Mutating a nanobody against a DUF4440 domain-containing protein

Our target was a DUF4440 domain-containing protein from Streptomycetaceae: MRDDGDGGVGAMAEASAVDTHDGREVVGADLAFFDALVRADGDALDRLLAADFVLVDVMAGSVIPKADLVPLIASRRLEFEAIGADGEEPTVRFFDTTAIVIGRTRMSGRFEGEAFTSRSRYTHVFVTDPAGHAGGWTLVNAQGTRLE

The starting nanobody, numbered sequentially along its chain, was: QVQLQESGGGLVQAGGSLRLSCAASGNTSRIMVFGWYRQAPGKERELVASIAVAGITRYADSVKGRFTISRDNAKNTVYLQMNSLKPEDTAVYYCAADLEWIIRRDLAPPDNYAYWGQGTQVTVSS

Predicted starting complex, target first:
Amino acid sequence: MRDDGDGGVGAMAEASAVDTHDGREVVGADLAFFDALVRADGDALDRLLAADFVLVDVMAGSVIPKADLVPLIASRRLEFEAIGADGEEPTVRFFDTTAIVIGRTRMSGRFEGEAFTSRSRYTHVFVTDPAGHAGGWTLVNAQGTRLE
Amino acid sequence: QVQLQESGGGLVQAGGSLRLSCAASGNTSRIMVFGWYRQAPGKERELVASIAVAGITRYADSVKGRFTISRDNAKNTVYLQMNSLKPEDTAVYYCAADLEWIIRRDLAPPDNYAYWGQGTQVTVSS
């Protein structure tokens, strides 16, 4: 529910979103996504990603659907050796059953054998079932902006 | 600020068990990772185990299969269950916490943490 006051949604999201129960769960889901990438765990990705999940590729801006991303990771054609925070705490903003996470990561890995390192600011969009049937938060959209 | 307070150390015979507790207070909702470190006399402090949000755990090779880290979010308390203790486990054990995280494919311990407890002595006699 958005804040009805003149102060706007931003002030409410800033105040304590990460400190709430839902905020901790969403950040946990975000870390589980990064862990699944590092472990090349296709089954974990299948559980964490919505069926209609898309990733906007930070390098070329291509839109990569779940059906392409999961095999790419599970086959290790795209590998991550490390993913970590890049000096900022993530922020979480809630809009009803949707959560928007903005964070900053540094990554290292290999794509088709070629080593890479990357720093980016990312936006991850999570949704949850308003009726509570599914539990937890599901990632529906990921996009990064390259830093350096 | 975050404050960390360890308890549960003591003297135990080899083969025995101890459970360490670390109570966290202050602004604990922003903690991304907890860790247990230990320092034996004349040695550098080393990571023993860590637990991140989402329950991701890591262990030093020397304690795998014997030690278990866990977290009770309702109590803001992190535990280290230490089984099959050996004299070489004798050390001061420190609880630590940080607001930053890193996930590695290898099992190497994470970097140093921003917040530290006072430490609790564990002594394992032969």
């Amino acid at each position: 529910m958005r804040d009805d006051g003149d102060g706007g949604v931003g002030a409410m999201a800033e105040a304590s979103a990460v400190d709430t129960h839902d905020g901790r769960e969403v950040v946990g889901a975000d870390l589980a996504f990064f862990d699944a990438l590092v472990r090349a765990d296709g089954d974990a990705l299948d559980r964490l990603l919505a069926a209609d999940f898309v990733l906007v590729d930070v390098m070329a801006g291509s839109v990569i659907p779940k059906a392409d991303l999961v095999p790419l990771i599970a086959s290790r054609r795209l590998e991550f050796e490390a993913i970590g925070a890049d000096g900022e705490e993530p922020t979480v903003r809630f809009f009803d059953t949707t959560a928007i996470v903005i964070g900053r990561t540094r990554m290292s890995g290999r794509f088709e054998g070629e080593a890479f390192t990357s720093r980016s600011r990312y936006t991850h969009v999570f949704v949850t079932d308003p009726a509570g049937h599914a539990g937890g938060w599901t990632l529906v959209n990921a996009q990064g902006t390259r830093l350096e | 600020q975050v404050q960390l307070q360890e308890s549960g150390g003591g003297l135990v015979q080899a083969g025995g068990s101890l459970r360490l507790s670390c109570a966290a207070s202050g602004n604990t909702s922003r903690i991304m990772v907890f860790g247990w470190y230990r320092q034996a006399p004349g040695k550098e402090r080393e990571l023993v185990a860590s637990i991140a949000v989402a329950g991701i755990t890591r262990y030093a090779d020397s304690v795998k299969g014997r030690f278990t880290i866990s977290r009770d979010n309702a109590k803001n308390t992190v535990y280290l269950q230490m089984n099959s203790l050996k004299p070489e486990d004798t050390a001061v054990y420190y609880c630590a916490a940080d607001l930053e995280w890193i996930i590695r494919r290898d099992l190497a311990p994470p970097d140093n943490y921003a917040y530290w407890g006072q430490g609790t002595q564990v002594t394992v006699s032969s």

Every structure and every effect on binding here was computed, and none was measured.

The first mutant had methionine in place of Ala54, in the binder's CDR2, and was predicted to engage the target less strongly than the starting design did. The alanine had rested against Gly28 in a target helix, whereas the methionine gave no reliable model of the complex. A glycine lets a partner come very close to a helix, so there was probably little room for a long side chain.

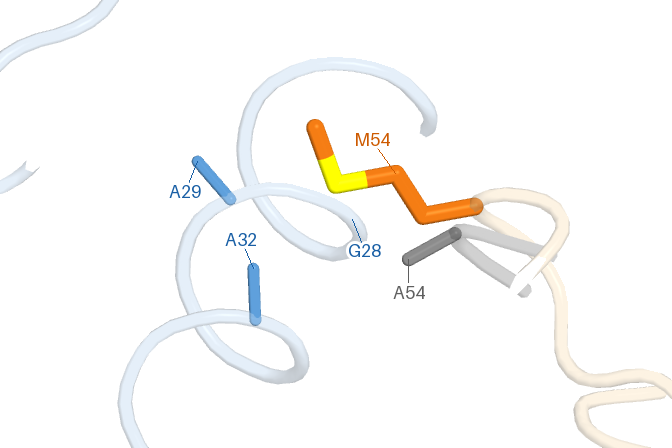
Methionine in place of Ala54 near the target's Gly28 and Ala32, with the old side chain gray, the new one orange and target residues blue. Throughout, dashed lines are the polar contacts of just the one model drawn; only those that persist from model to model count as bonds in the text.

Next came glycine in place of Trp101, in the binder's CDR3, and predicted binding worsened. The tryptophan had packed against the target's Leu31, Phe34, Ile83, Gly84, Ala85 and Thr105, and its backbone had hydrogen-bonded to that of Ala85. The mutant could not be placed with confidence. Presumably we had removed an anchor spanning helix and strands, and made the loop floppier too.

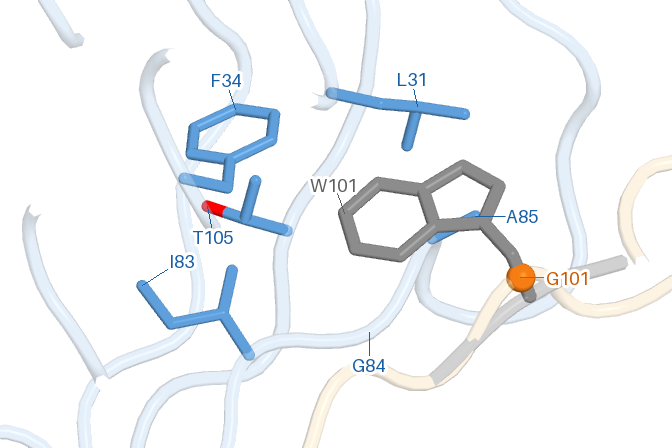
Glycine in place of Trp101, with the target's Leu31, Phe34, Ile83 and Thr105.

With glutamate in place of the binder's Ile102, contact with the target was expected to strengthen. The glutamate packed on the target's Gly84, as the isoleucine had, and added a salt bridge to the target's Arg106. The binder's Glu100 also gained a hydrogen bond to the backbone of target Gly87. An acid seemed to suit this spot beside a positive charge, and this mutant became the best design so far.

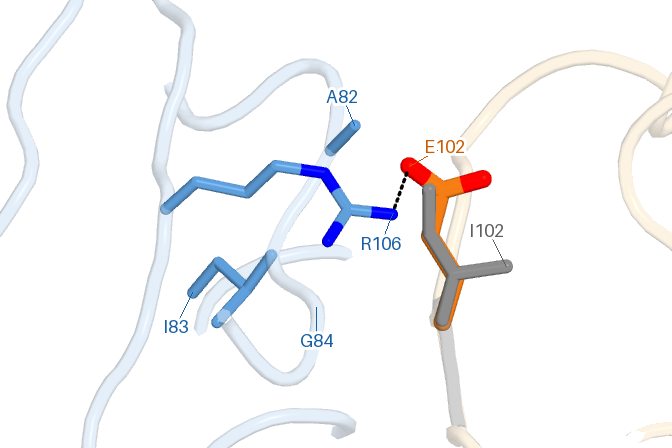
Glutamate in place of Ile102, with the target's Gly84 and Arg106.

We then had three CDR3 mutations together: valine in place of Ile103, lysine in place of Arg104 and asparagine in place of Arg105. The predicted interface was likely worse than that of the best design so far. The valine still packed on the target's Phe34, Asp35 and Val38 and kept the backbone bond to Ile83, while the lysine settled against target Ala82, which the arginine had only brushed. The asparagine preserved a backbone bond to target Glu81 and escaped the like charge of Arg76, but gave up the salt bridge to Glu79. That lost bridge was a plausible cause, though the three effects could not be separated.

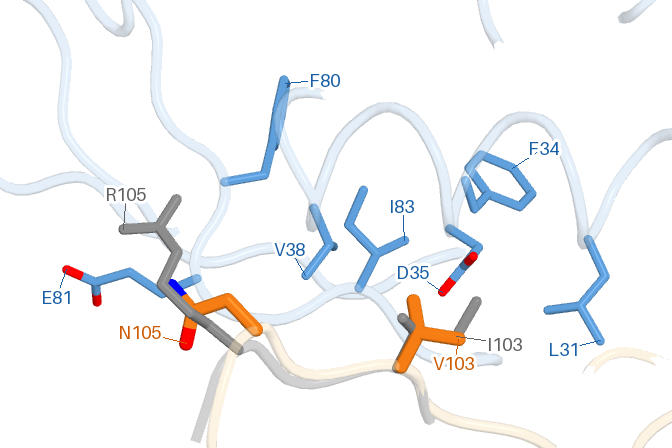
Valine in place of Ile103 and asparagine in place of Arg105, with the target's Phe34, Val38, Glu81 and Ile83.

Another mutant combined tyrosine in place of Arg30 in CDR1 with isoleucine in place of Val53 and lysine in place of Arg58 in CDR2. In the model, it engaged the target more strongly than the best design so far did. The tyrosine gave up the arginine's salt bridge to target Glu89, but still touched that residue and spread across Gly23, Arg24 and Val27. The isoleucine packed on the target's Arg24, Val27 and Leu31, where valine had just grazed Leu31. Neither residue at position 58 made steady contact, and the binder's framework Asn73 gained a backbone hydrogen bond to target Arg24. Fuller coverage of the helix probably helped, though no single mutation could claim the credit. All three were carried forward.

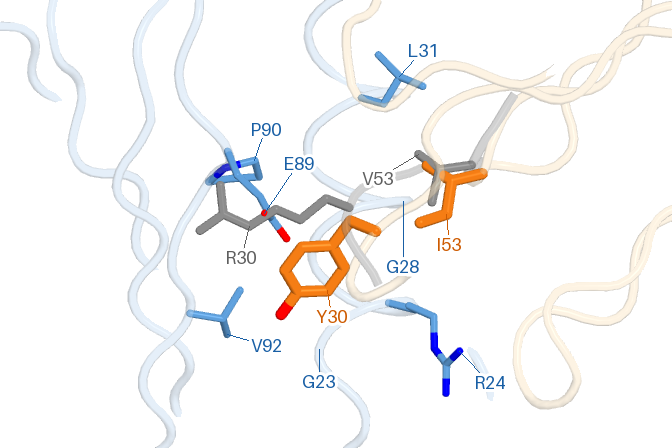
Tyrosine in place of Arg30 and isoleucine in place of Val53, with the old binder laid onto the new pose beside the target's Gly23, Arg24, Leu31 and Glu89.

For tyrosine in place of the binder's Arg104, predicted binding worsened sharply. The arginine had only skimmed the target's Val38, Arg39, Glu81 and Ala82. The ring packed on Ala82, while the binder's Ile103 lost touch with target Leu31. Such modest shifts did not explain so large a drop.

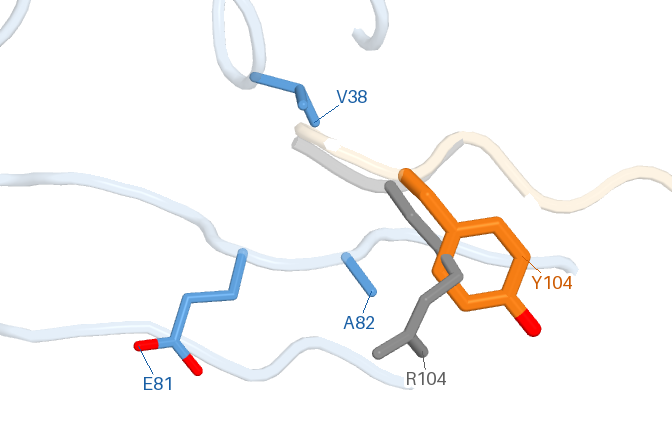
Tyrosine in place of Arg104, with the target's Val38, Glu81 and Ala82.

With valine in place of the binder's Ala54, contact was expected to weaken greatly. The alanine by now nestled against the target's Gly28, Leu31 and Ala32, and the valine left no trustworthy pose. Valine branches right beside the backbone, so, taken with methionine, it suggested a space too tight for extra bulk.

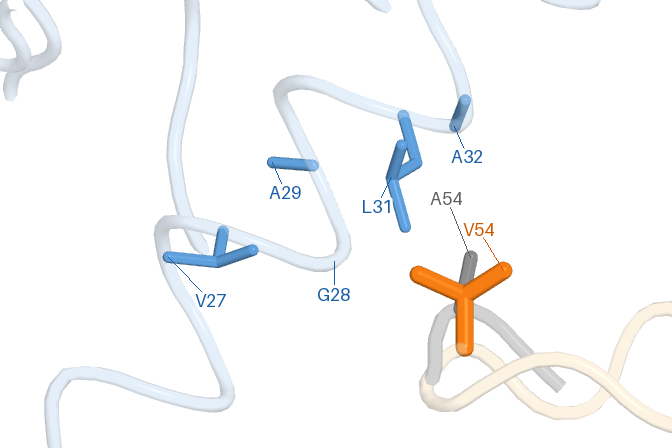
Valine in place of Ala54, with the target's Gly28, Leu31 and Ala32.

Serine in place of the binder's Tyr30 gave a predicted interface that was likely far worse than that of the best design so far. The serine hydrogen-bonded to target Glu89, but the ring's packing on Gly23, Arg24 and Val27 was gone. The binder's Met32, Ala54 and Asn73 also lost contacts with the helix. Apparently the tyrosine helped seat this whole side of the nanobody, and a hydrogen bond was poor compensation.

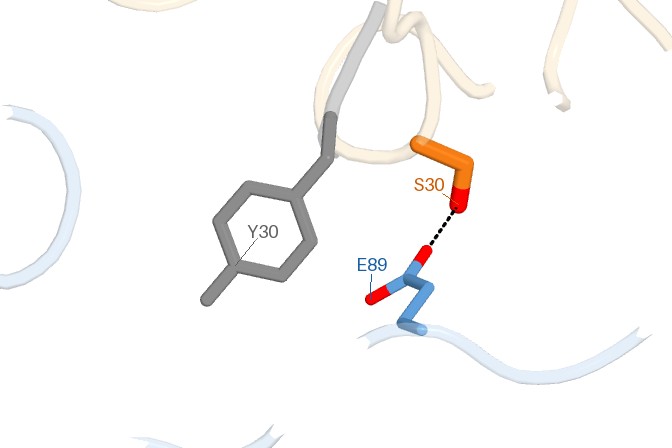
Serine in place of Tyr30 beside the target's Glu89, with the old binder laid onto the new pose.

The mutant with tyrosine in place of Ser29, next door in CDR1, was predicted to engage the target less strongly than the best design so far did. Old and new side chains alike only grazed the target's Arg24 and Glu89. The ring found no new packing, and the contacts left the decline unexplained.

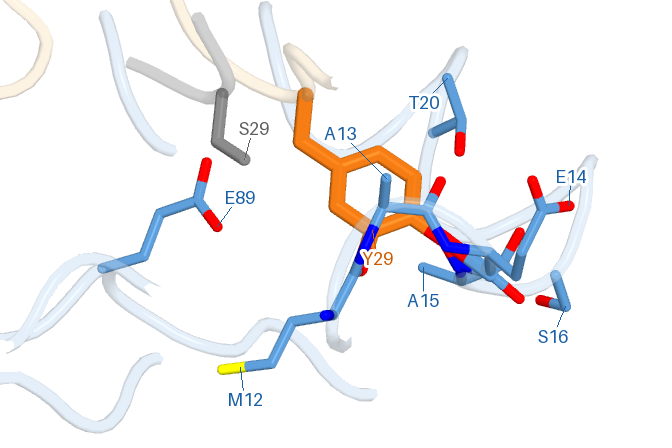
Tyrosine in place of Ser29, with the target's Ala15, Ser16, Thr20 and Glu89.

Then came aspartate in place of Ala54, leucine in place of Glu100 and phenylalanine in place of Arg104, all in one binder, and predicted binding worsened sharply. No dependable pose emerged. The alanine had fitted closely against the target helix, whereas the glutamate had lightly touched the target from Ala85 to Glu88 and the arginine had been similarly peripheral. Both a larger residue at 54 and a ring at 104 had already fared poorly alone, so either might have sufficed, and we learned nothing separate about the leucine.

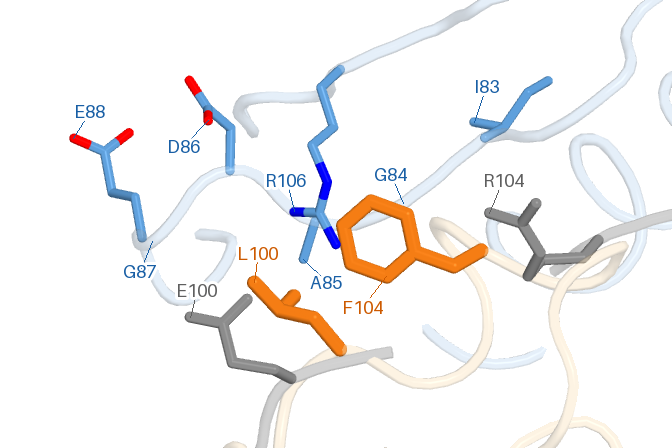
Phenylalanine in place of Arg104 and leucine in place of Glu100, with the mutant laid onto the earlier pose beside the target's Ile83 to Glu88 and Arg106.

With tyrosine in place of the binder's Ile53, contact was expected to weaken severely. The isoleucine had fitted against the target's Arg24, Val27 and Leu31, and with tyrosine the complex could not be modelled convincingly. A long, rigid ring with a polar tip was probably too much for a patch that accommodated a compact aliphatic group.

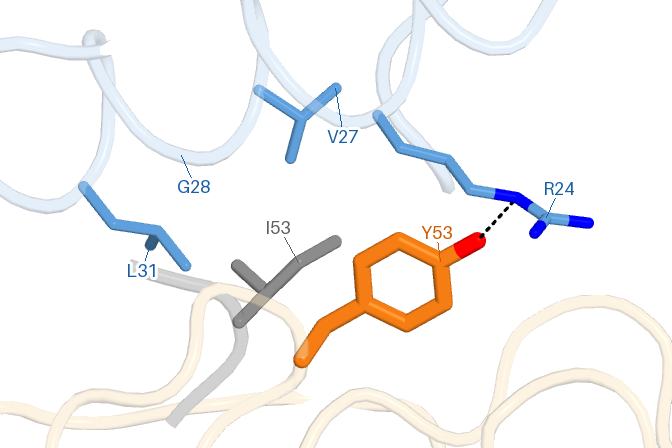
Tyrosine in place of Ile53, with the target's Arg24, Val27, Gly28 and Leu31.

Aspartate in place of the binder's Tyr30 gave a modelled interface that was likely worse than that of the best design so far. It surrendered the ring's packing and set a negative charge close to target Glu89. As with serine, the binder's Met32, Ala54 and Asn73 lost helix contacts. Since uncharged serine had fared worse still, the missing ring was a likelier explanation than repulsion alone.

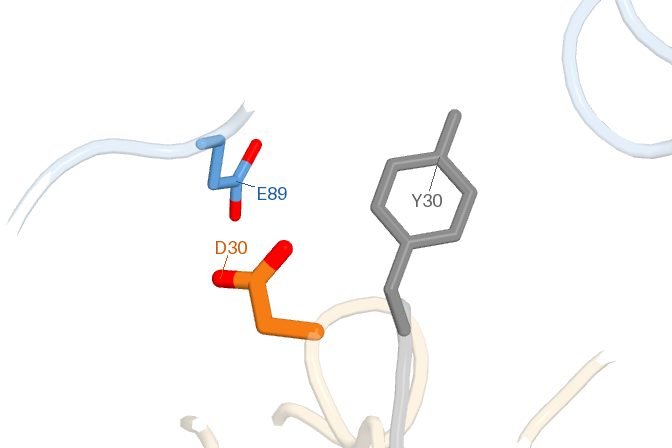
Aspartate in place of Tyr30 beside the target's Glu89, with the old binder laid onto the new pose.

The mutant with histidine in place of Tyr30 was predicted to engage the target less strongly than the best design so far did. The histidine packed on target Glu89 and hydrogen-bonded to it, but did not take over the contacts with Gly23, Arg24 and Val27. New polar links, from the binder's Ser29 to target Asp19 and from its Lys58 to target Asp35, did not make up the difference. What seemed to matter was a ring that lay across the helix.

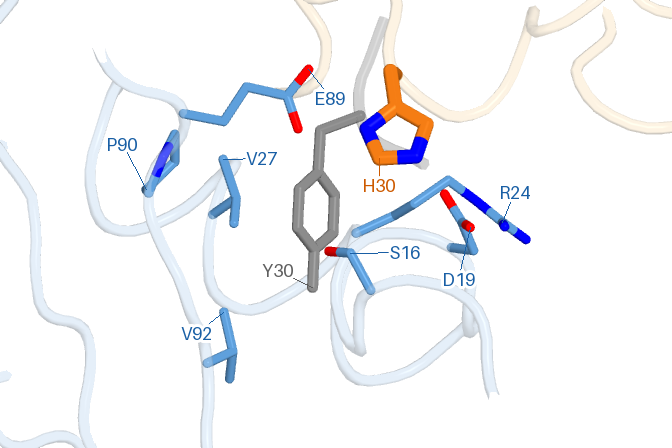
Histidine in place of Tyr30, with the target's Asp19, Arg24, Val27 and Glu89.

For serine in place of the binder's Ala54, predicted binding improved. The serine kept the packing on the target's Gly28, Leu31 and Ala32, and the neighboring Ile53 now reached Gly28 as well, although the binder's Tyr30 slipped off target Glu89. No hydrogen bond appeared for the hydroxyl, so the gain may have come from a snugger fit of a side chain that was still small. This became the best design so far.

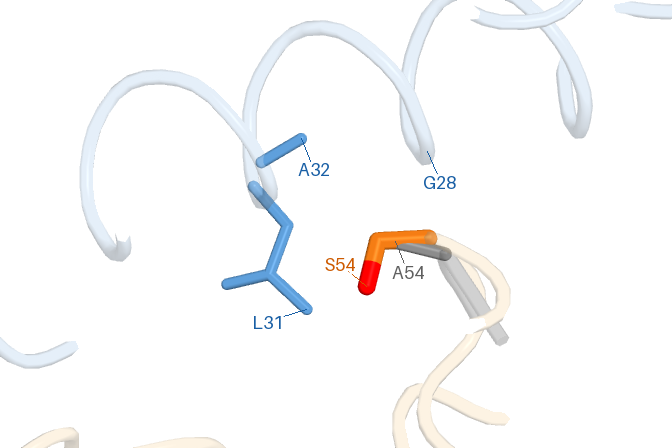
Serine in place of Ala54, with the target's Gly28, Leu31 and Ala32.

With alanine in place of Ile56, in CDR2, the strength of contact was expected to stay about the same. The isoleucine had packed on target Asp35, while the alanine touched nothing steadily. Elsewhere, the binder's Glu102 regained its salt bridge to target Arg106, which had lapsed. A greasy side chain against an acid was probably contributing little, but with nothing gained, the isoleucine stayed.

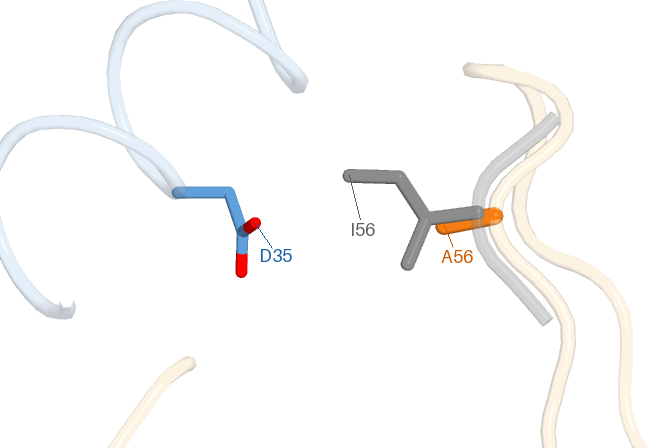
Alanine in place of Ile56, with the target's Asp35.

Asparagine in place of the binder's Trp101 gave a predicted interface that was likely far worse than that of the best design so far. It merely brushed the target's Ile83, Gly84 and Ala85, losing the packing on Leu31, Phe34 and Thr105 and the backbone bond to Ala85. The whole nanobody shifted, disturbing its CDR1 contacts. Together with glycine, this suggested that the large, mostly nonpolar ring held the pose in place.

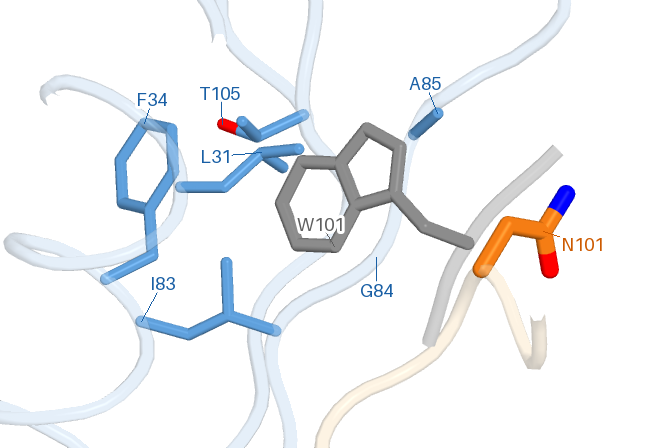
Asparagine in place of Trp101, with the target's Leu31, Phe34, Ile83 and Thr105.

The mutant with aspartate in place of Ser29 was predicted to engage the target about as strongly as the best design so far did. The serine had scarcely reached target Glu89. The aspartate brought a like charge near it, while the binder's Tyr30 resumed packing on it. This edge position seemed to tolerate a small side chain even when charged, and we kept the serine.

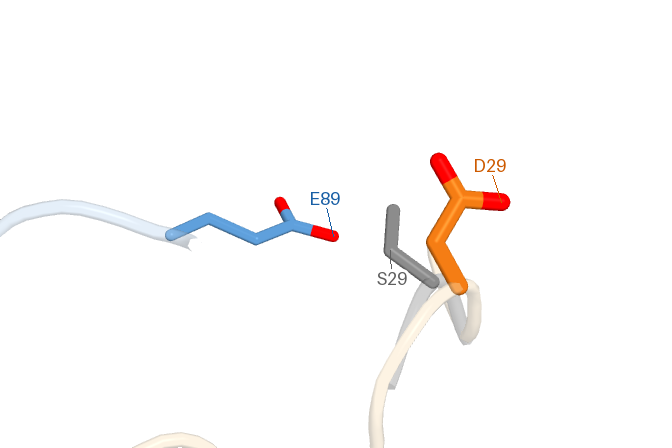
Aspartate in place of Ser29, with the target's Glu89.

For valine in place of the binder's Ile103, this time alone, predicted binding held about level. The valine lost the target's Leu31 and Phe34, but kept Asp35 and Val38, packed on Ile83 and preserved the backbone bond to it. Either branched side chain seemed to serve, which hinted that the earlier CDR3 triple mutant had suffered from its other mutations. The isoleucine stayed.

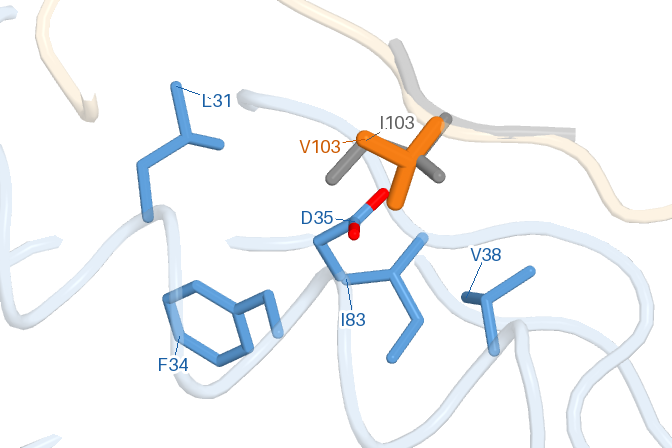
Valine in place of Ile103, with the target's Leu31, Phe34, Asp35, Val38 and Ile83.

The best design overall carried Tyr30, Ile53, Ser54, Lys58 and Glu102. Its interface was modelled with confidence, and it was predicted to bind far better than the starting nanobody. Its sequence was: QVQLQESGGGLVQAGGSLRLSCAASGNTSYIMVFGWYRQAPGKERELVASIAISGITKYADSVKGRFTISRDNAKNTVYLQMNSLKPEDTAVYYCAADLEWEIRRDLAPPDNYAYWGQGTQVTVSS

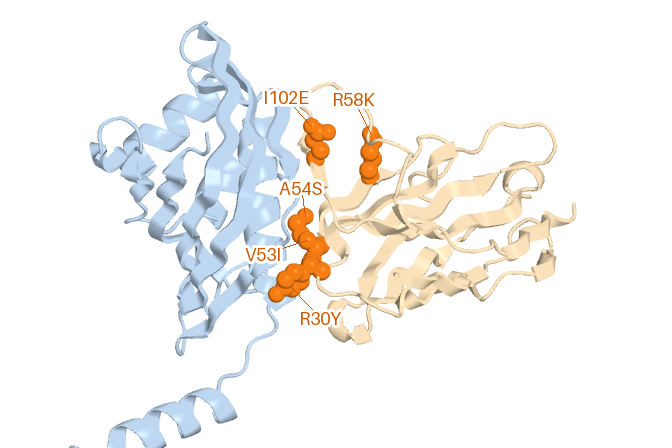
The whole final complex, with the target pale blue, the binder pale orange and the side chains that differ from the start as orange spheres.

So what did this target want from a binder? The predictions favored a CDR3 that paired its backbone with the target's strand at Glu81, Ile83 and Ala85. On that loop, they favored tryptophan at 101 against the target's Leu31 and Phe34, and isoleucine or valine at 103. They favored glutamate at 102 near target Arg106, although that salt bridge came and went. Arginine was best kept at 104 and, on weaker evidence, at 105, where it paired with target Glu79.

Along the target's helix, the predictions favored tyrosine at binder position 30 lying over Gly23, Arg24 and Val27, a compact hydrophobic residue such as isoleucine at 53, and a very small one at 54, with serine ahead of alanine. Binder position 56 tolerated trimming, and 29 accepted serine or aspartate. The things to avoid were bulk at 54, tyrosine at 29, 53 or 104, and above all trading the broad packing of Tyr30 or Trp101 for a smaller, polar side chain.